Residue replacements in a nanobody against a RelE/ParE family toxin

The target was a type II toxin-antitoxin system RelE/ParE family toxin from Trichonephila, possibly a single domain of it.

Target sequence: MYTIVYAKTARDIFSNLCGRQKDHLELTKEKLVEDPYRHSKPLKGKDHKGVRSARFGRHRILLRVDQEMSQVTIVGGDDRGRVYLH

Starting nanobody, numbered sequentially along the chain: QVQLQESGGGLVQAGGSLRLSCVASGRPISDSVMVWFRQAPGKERKFVAAIGRSPTEYAESVKGRFTISRDNAKNTVHLQMNSLKPEDTAVYYCHSRRIGSTEGYWGKGTQVTVSS

The two are predicted to dock like this:
């Protein structure tokens, strides 16, 4: 089981989602708690090393996994295919 | 403080059905994500199904066979399990997490055994 935290610079990245989108975000986070590797994909590109993404609707959660700490850190979000790392 | 109590587990033959219930006390579940997890002997706990205020998610292995639902008036979440298979054998745990919170609460689990 993994703990989910937000990076300090990413705490508010989903604050503008509507209630339905926030509900989907919360369901997707429960899957990441179980196994972030099964429920996310590596984000490709040189500048995104170690970053993974998980989709919820048309949005993405961008995350890093610390397996030794059993922790997922949300580091950014994606609005329609763009990556915002924080 | 939230307390969760699962019920409805038991022994059933393959192809059969069971309905699990999870009754919460201490807080309303209306603003929580309610989740079922399961743990087979010697394996890690795995996601089964979750329900937010209205959306649902299912593990691929149970789609079309299991249905999660909630009754906020009775503070209860259910898991209807149809077309059961031996690989569904596990302890089923109810989990509650308030939307936006990092803290979750676990039930003690209910055993489901599916014989071939």
């Amino acid at each position: 089981m993994y703990t989910i935290v937000y990076a300090k610079t990413a705490r508010d990245i989903f604050s503008n989602l509507c209630g339905r989108q926030k509900d989907h975000l919360e369901l997707t986070k429960e899957k990441l708690v179980e196994d972030p590797y099964r429920h996310s994909k590596p984000l490709k590109g040189k500048d995104h090393k170690g970053v993974r993404s998980a989709r919820f609707g048309r949005h993405r959660i961008l995350l890093r996994v610390d397996q030794e700490m059993s922790q997922v850190t949300i580091v950014g979000g994606d609005d329609r295919g763009r990556v915002y790392l924080h | 403080q939230v307390q969760l109590q699962e019920s409805g587990g038991g022994l059933v033959q393959a192809g059969g059905s069971l309905r699990l219930s999870c009754v919460a006390s201490g807080r309303p579940i209306s603003d929580s994500v309610m989740v079922w997890f399961r743990q087979a002997p010697g394996k890690e706990r795995k996601f089964v199904a979750a329900i937010g205020r209205s959306p649902t998610e299912y593990a691929e292995s149970v789609k079309g066979r299991f249905t999660i639902s909630r009754d906020n008036a009775k503070n209860t979440v259910h898991l209807q399990m149809n077309s059961l298979k031996p690989e569904d054998t596990a302890v089923y745990y109810c989990h509650s997490r308030r939307i936006g919170s990092t803290e979750g609460y676990w039930g003690k689990g209910t055993q489901v055994t599916v014989s071939s």

All structures and effects on binding described here were computed, and none was measured in a laboratory.

The first candidate carried V35L/I99F, enlarging hydrophobic side chains in the nanobody's CDR1 and CDR3 loops. Its parent, the starting design, could not be placed reliably on the target, so none of the original residues had assignable contacts. The pair was disfavored by the calculation. The candidate's placement was also uncertain, leaving no structural explanation.

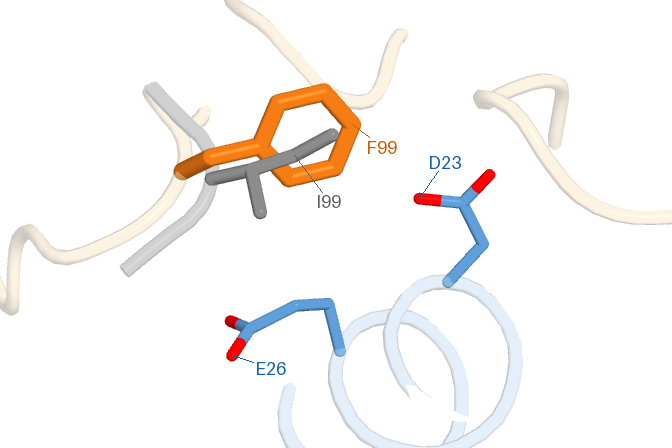
I99F is shown with target D23 and E26, with the old side chain in gray, the new one in orange and target residues in blue. Only one of the repeated predictions is pictured each time, with dashes for its possible hydrogen bonds; a bond that most other predictions lack is treated as absent in the text.

R53Y/T56G exchanged a positive charge in CDR2 for an aromatic ring and removed a nearby side chain. This was predicted to be damaging, and no dependable binding mode emerged.

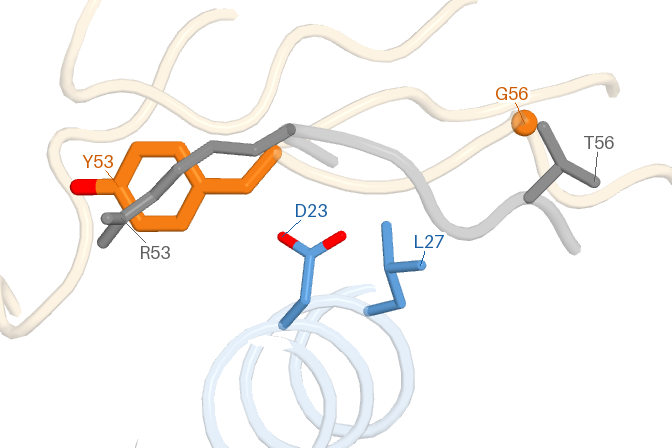
R53Y and T56G are shown with target D23 and L27.

R53N/I99T put small, neutral polar residues into CDR2 and CDR3. The candidate was predicted to bind more weakly than the parent, again without trustworthy contacts to interpret.

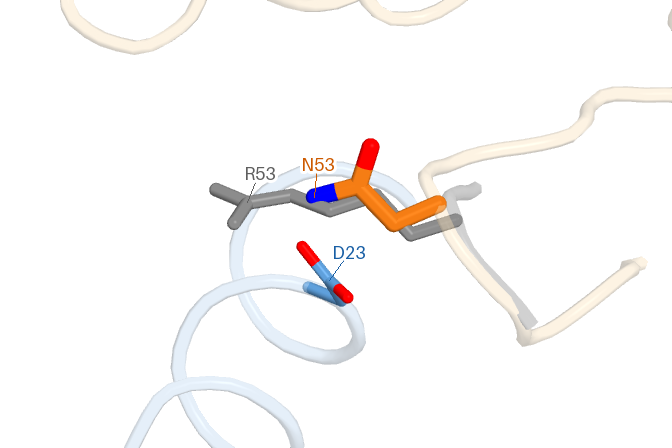
R53N is shown with target D23.

V35D/R53G made the nanobody more negative by adding an acid to CDR1 and removing the CDR2 arginine. The calculation disfavored it, and its position on the target remained unresolved.

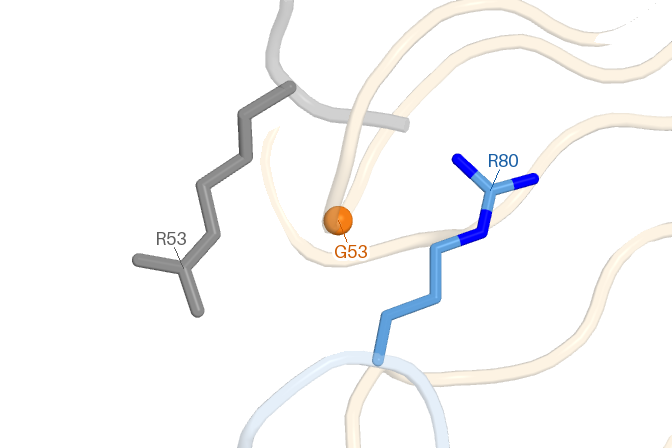
R53G is shown with target R80, with the parent laid onto the candidate's pose.

V35Y/P55K introduced a bulky ring in CDR1 and traded a rigid CDR2 proline for a flexible lysine. Weaker binding was predicted, and the model was too uncertain to say why.

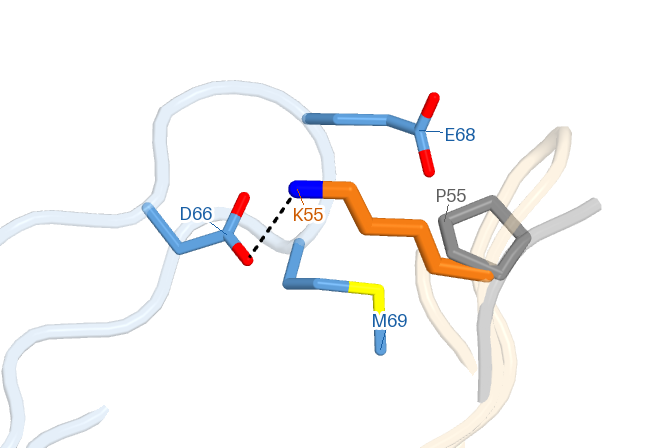
P55K is shown with target D66, E68 and M69, with the parent laid onto the candidate's pose.

G52K/P55H placed two larger polar residues in CDR2. They were predicted to be tolerated, leaving the candidate about level with the parent. It still lacked a reliable placement and was not carried forward.

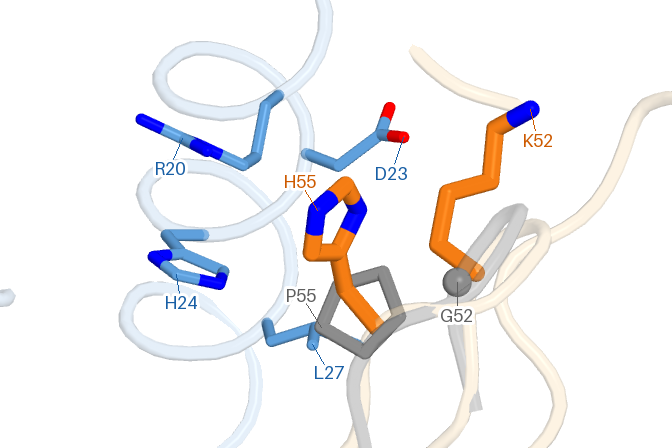
G52K and P55H are shown with target R20, D23, H24 and L27.

I51Y/G100H added a ring to each of CDR2 and CDR3. The pair was predicted to be damaging. No credible interface was available to explain this, and the starting design remained the parent.

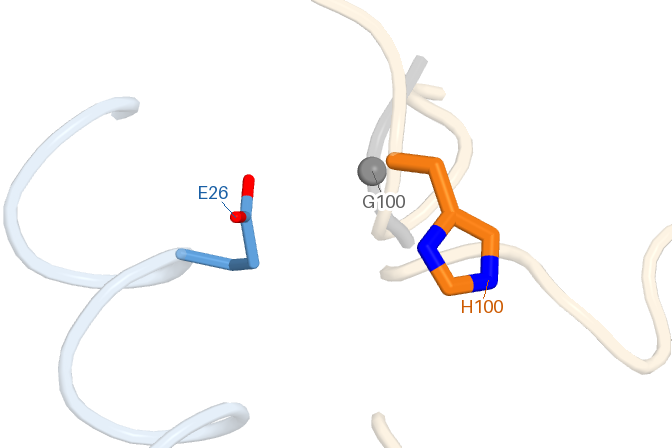
G100H is shown with target E26.

G52L/T102N gave a CDR2 glycine a hydrophobic side chain and exchanged a CDR3 hydroxyl for an amide. This candidate was predicted to bind more tightly and became the parent. The nanobody now had a defined position, with L52 resting against target D23, E26 and L27 along a helix, and N102 grazing target I4 on a strand. Leucine plausibly supplied packing surface that glycine lacked, although the two replacements were not separated.

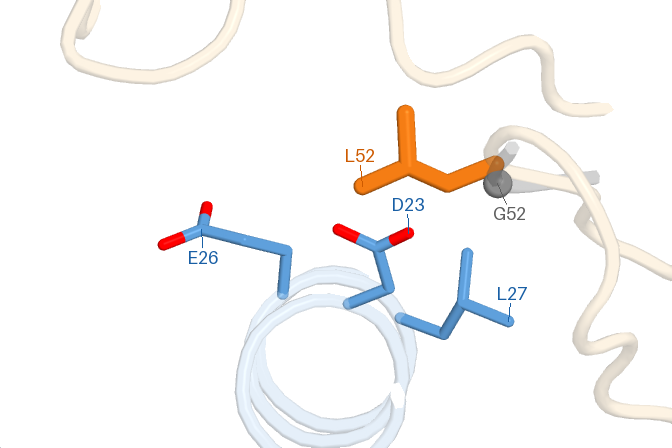
G52L is shown with target D23, E26 and L27.

I51W/E57R altered two CDR2 residues. In the parent, I51 brushed target L27, while E57 lay against target H24, L27 and K31, forming a hydrogen bond to H24 and a salt bridge with K31. The calculation disfavored the pair, and the defined placement was lost. Arginine would be expected to repel the target lysine, though the bulk of tryptophan may also have mattered.

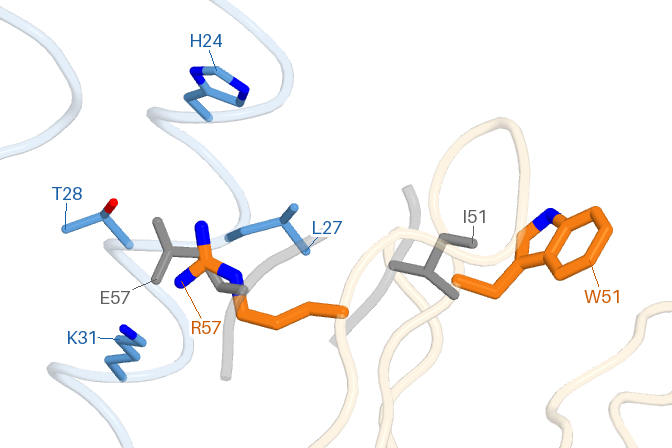
I51W and E57R are shown with target H24, L27, T28 and K31.

Y58T/N102F replaced two residues with only light contacts, Y58 in CDR2 with target K31 and N102 with target I4. Binding was predicted to be much weaker, and the nanobody could no longer be placed with confidence. Such faint contacts did not account for so large a loss, which may have involved the shape of the loops.

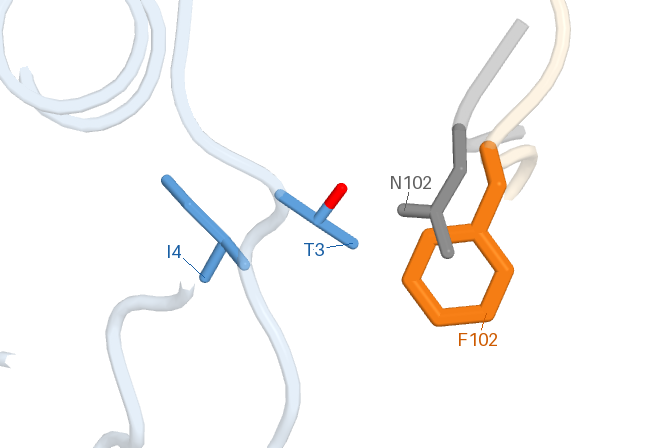
N102F is shown with target T3 and I4.

V33A/I99L shortened a CDR1 valine that sat against target E30 and reshaped a CDR3 residue that just reached target E26. The changes were predicted to be tolerated, with no clear gain, and the parent was kept. L99 pressed against target E26 and P55 gained contact with target H24, but A33 only skimmed target L27, and nanobody positions 33, 35 and 47 lost their packing against target E30. The gains and losses may have cancelled.

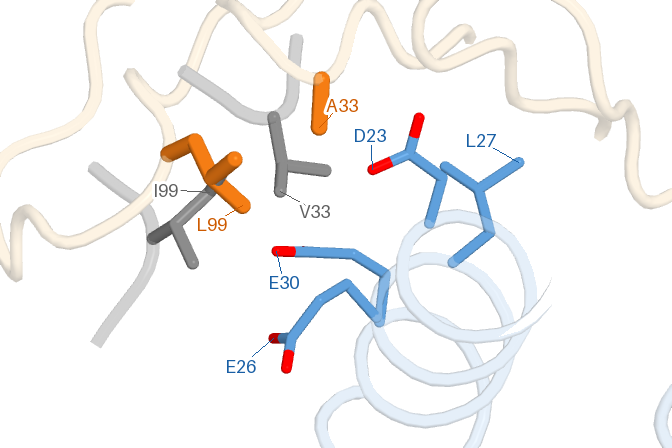
V33A and I99L are shown with target D23, E26, L27 and E30.

E57Q/R97Y neutralized two charged residues: E57, paired with target K31, and R97 in CDR3, which formed salt bridges with target E26 and E30. The calculation strongly disfavored the candidate and gave it no reliable placement. Neither glutamine nor tyrosine can form those salt bridges, which was the likely cause, though the share of each was unknown.

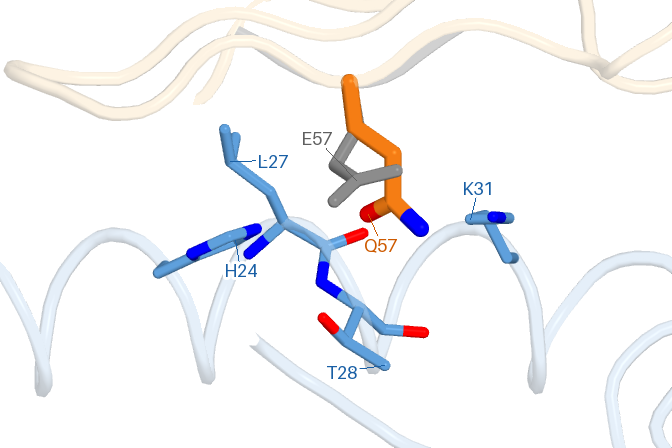
E57Q is shown with target H24, L27, T28 and K31, with the candidate laid onto the parent's pose.

R97Y/N102I left E57 intact while replacing the arginine facing target E26 and E30 and the asparagine beside target I4. It was predicted to be severely damaging, and the binding mode again became uncertain. The shared R97Y suggested that this acidic patch needed a positive partner. However, both candidates with a hydrophobic residue at 102 had also fared very badly, so the arginine could not be singled out.

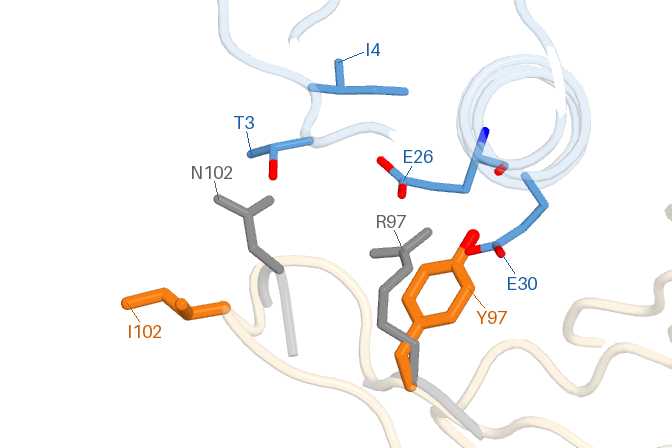
R97Y and N102I are shown with target T3, I4, E26 and E30, with the candidate laid onto the parent's pose.

L52G/P55V removed the leucine lying across target D23, E26 and L27 and replaced a proline that met target D23 and L27. The candidate was predicted to bind more weakly. V55 contacted target D23, H24 and L27, but G52 kept only glancing contacts. Nanobody V33 shifted from target E30 to L27, and framework F47 lost its packing against target E30 and K31. Leucine was thus not essential for a defined placement, but its removal may have loosened the fit.

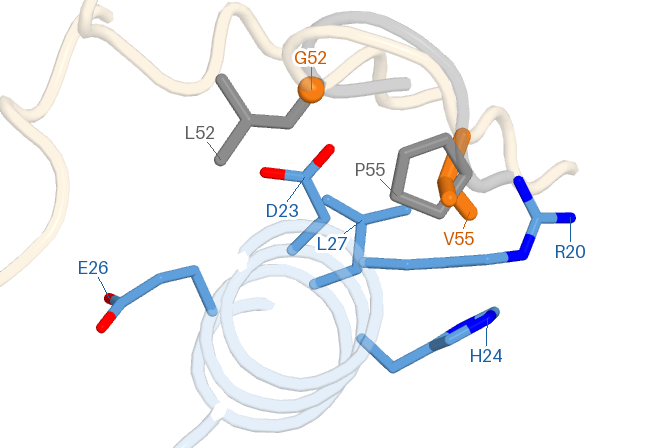
L52G and P55V are shown with target R20, D23, H24, E26 and L27.

R53N/P55A replaced an arginine that leaned on target D23 and formed a salt bridge with it, along with the proline against target D23 and L27. The pair was predicted to be advantageous, and this candidate became the parent. N53 stayed against target D23 and hydrogen-bonded to it, while A55 settled on target H24, which nanobody E57 no longer packed against or bonded to. Smaller residues may have seated CDR2 better. R53N had earlier appeared in a disfavored pair, so its value probably depended on the surrounding sequence, if it contributed at all.

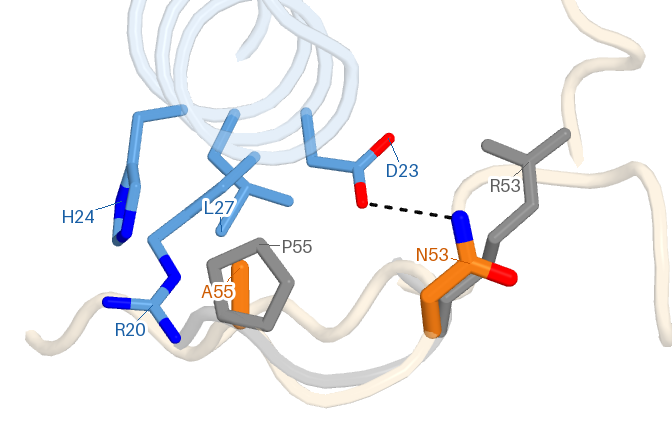
R53N and P55A are shown with target R20, D23, H24 and L27.

A50V/T56M enlarged two CDR2 residues with marginal contacts, A50 with target L27 and T56 with target H24 and L27. The calculation strongly disfavored it. V50 pressed on target L27 and E30, A55 gained contact with L27, and M56 only grazed that leucine. Meanwhile, nanobody F47 lost its packing against target E30 and its backbone hydrogen bond to target E34, and E57 lost its packing against target K31. The added bulk may have acted as a wedge, making local contacts while lifting neighboring residues away.

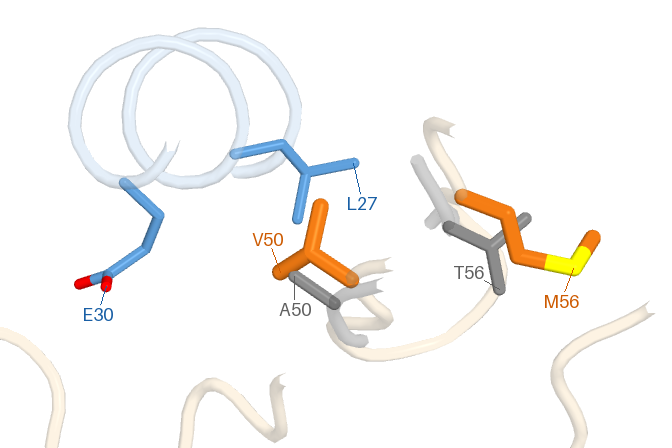
A50V and T56M are shown with target L27 and E30.

R98L/I99A changed two CDR3 residues, neither of which contacted the target consistently in the parent. The candidate was predicted to bind more tightly and was retained. L98 still made no steady contact, A99 only brushed target E26, and L52 lost its packing against target L27. New hydrogen bonds appeared nearby, however, from R97 to the backbone of target E26, from the G100 backbone to target E26, and from N102 to the backbone of target I4. The benefit was probably indirect, through a loop shape that aligned these groups better.

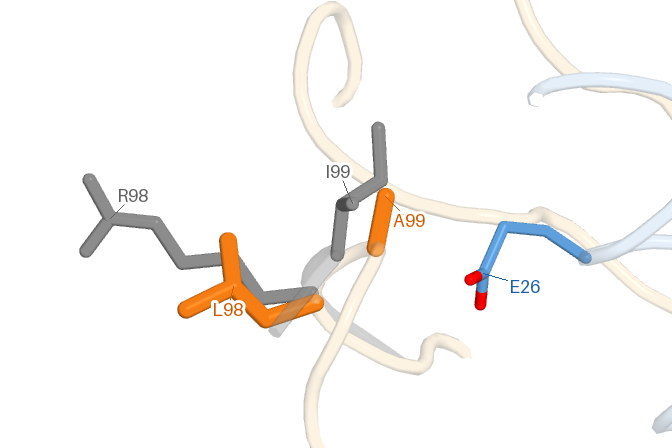
R98L and I99A are shown with target E26.

That candidate was the best overall. It carried G52L/R53N/P55A/R98L/I99A/T102N, was strongly favored over the start by the calculation, and had a confidently modelled interface.

Final sequence: QVQLQESGGGLVQAGGSLRLSCVASGRPISDSVMVWFRQAPGKERKFVAAILNSATEYAESVKGRFTISRDNAKNTVHLQMNSLKPEDTAVYYCHSRLAGSNEGYWGKGTQVTVSS

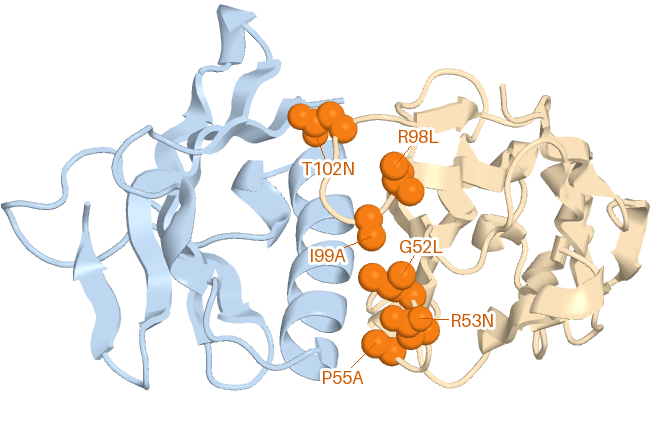
The whole final complex is shown with the target in pale blue, the nanobody in pale orange and the side chains that differ from the start as orange spheres.

The predictions favored a binder that covered the target's helical face from D23 to E34 and matched its charges, with a positive residue at nanobody position 97 for target E26 and E30 and an acid at 57 for target K31. In CDR2, the favored combination was a leucine at 52 for packing, a compact hydrogen-bonding residue at 53 for target D23, and a small residue at 55 against target H24. In CDR3, it was L98 and A99 alongside G100, whose backbone bonded to target E26, and an amide at 102 that reached the backbone of target I4.

Unchanged nanobody residues completed the modelled interface. V33 and V35 lay against target E30, F47 spanned target E30, K31 and E34, the Y58 backbone bonded to target K31, and framework F37 and W106 met target M1. Nanobody K46 sat near the like-charged target R38 but was never varied.

The predictions argued against neutralizing or reversing the charges at 57 and 97, adding bulk at 50, 51 and 56, shrinking 52 or 58, and making 102 hydrophobic. Because every candidate changed two residues at once, these preferences were firmer for the combinations than for any single position.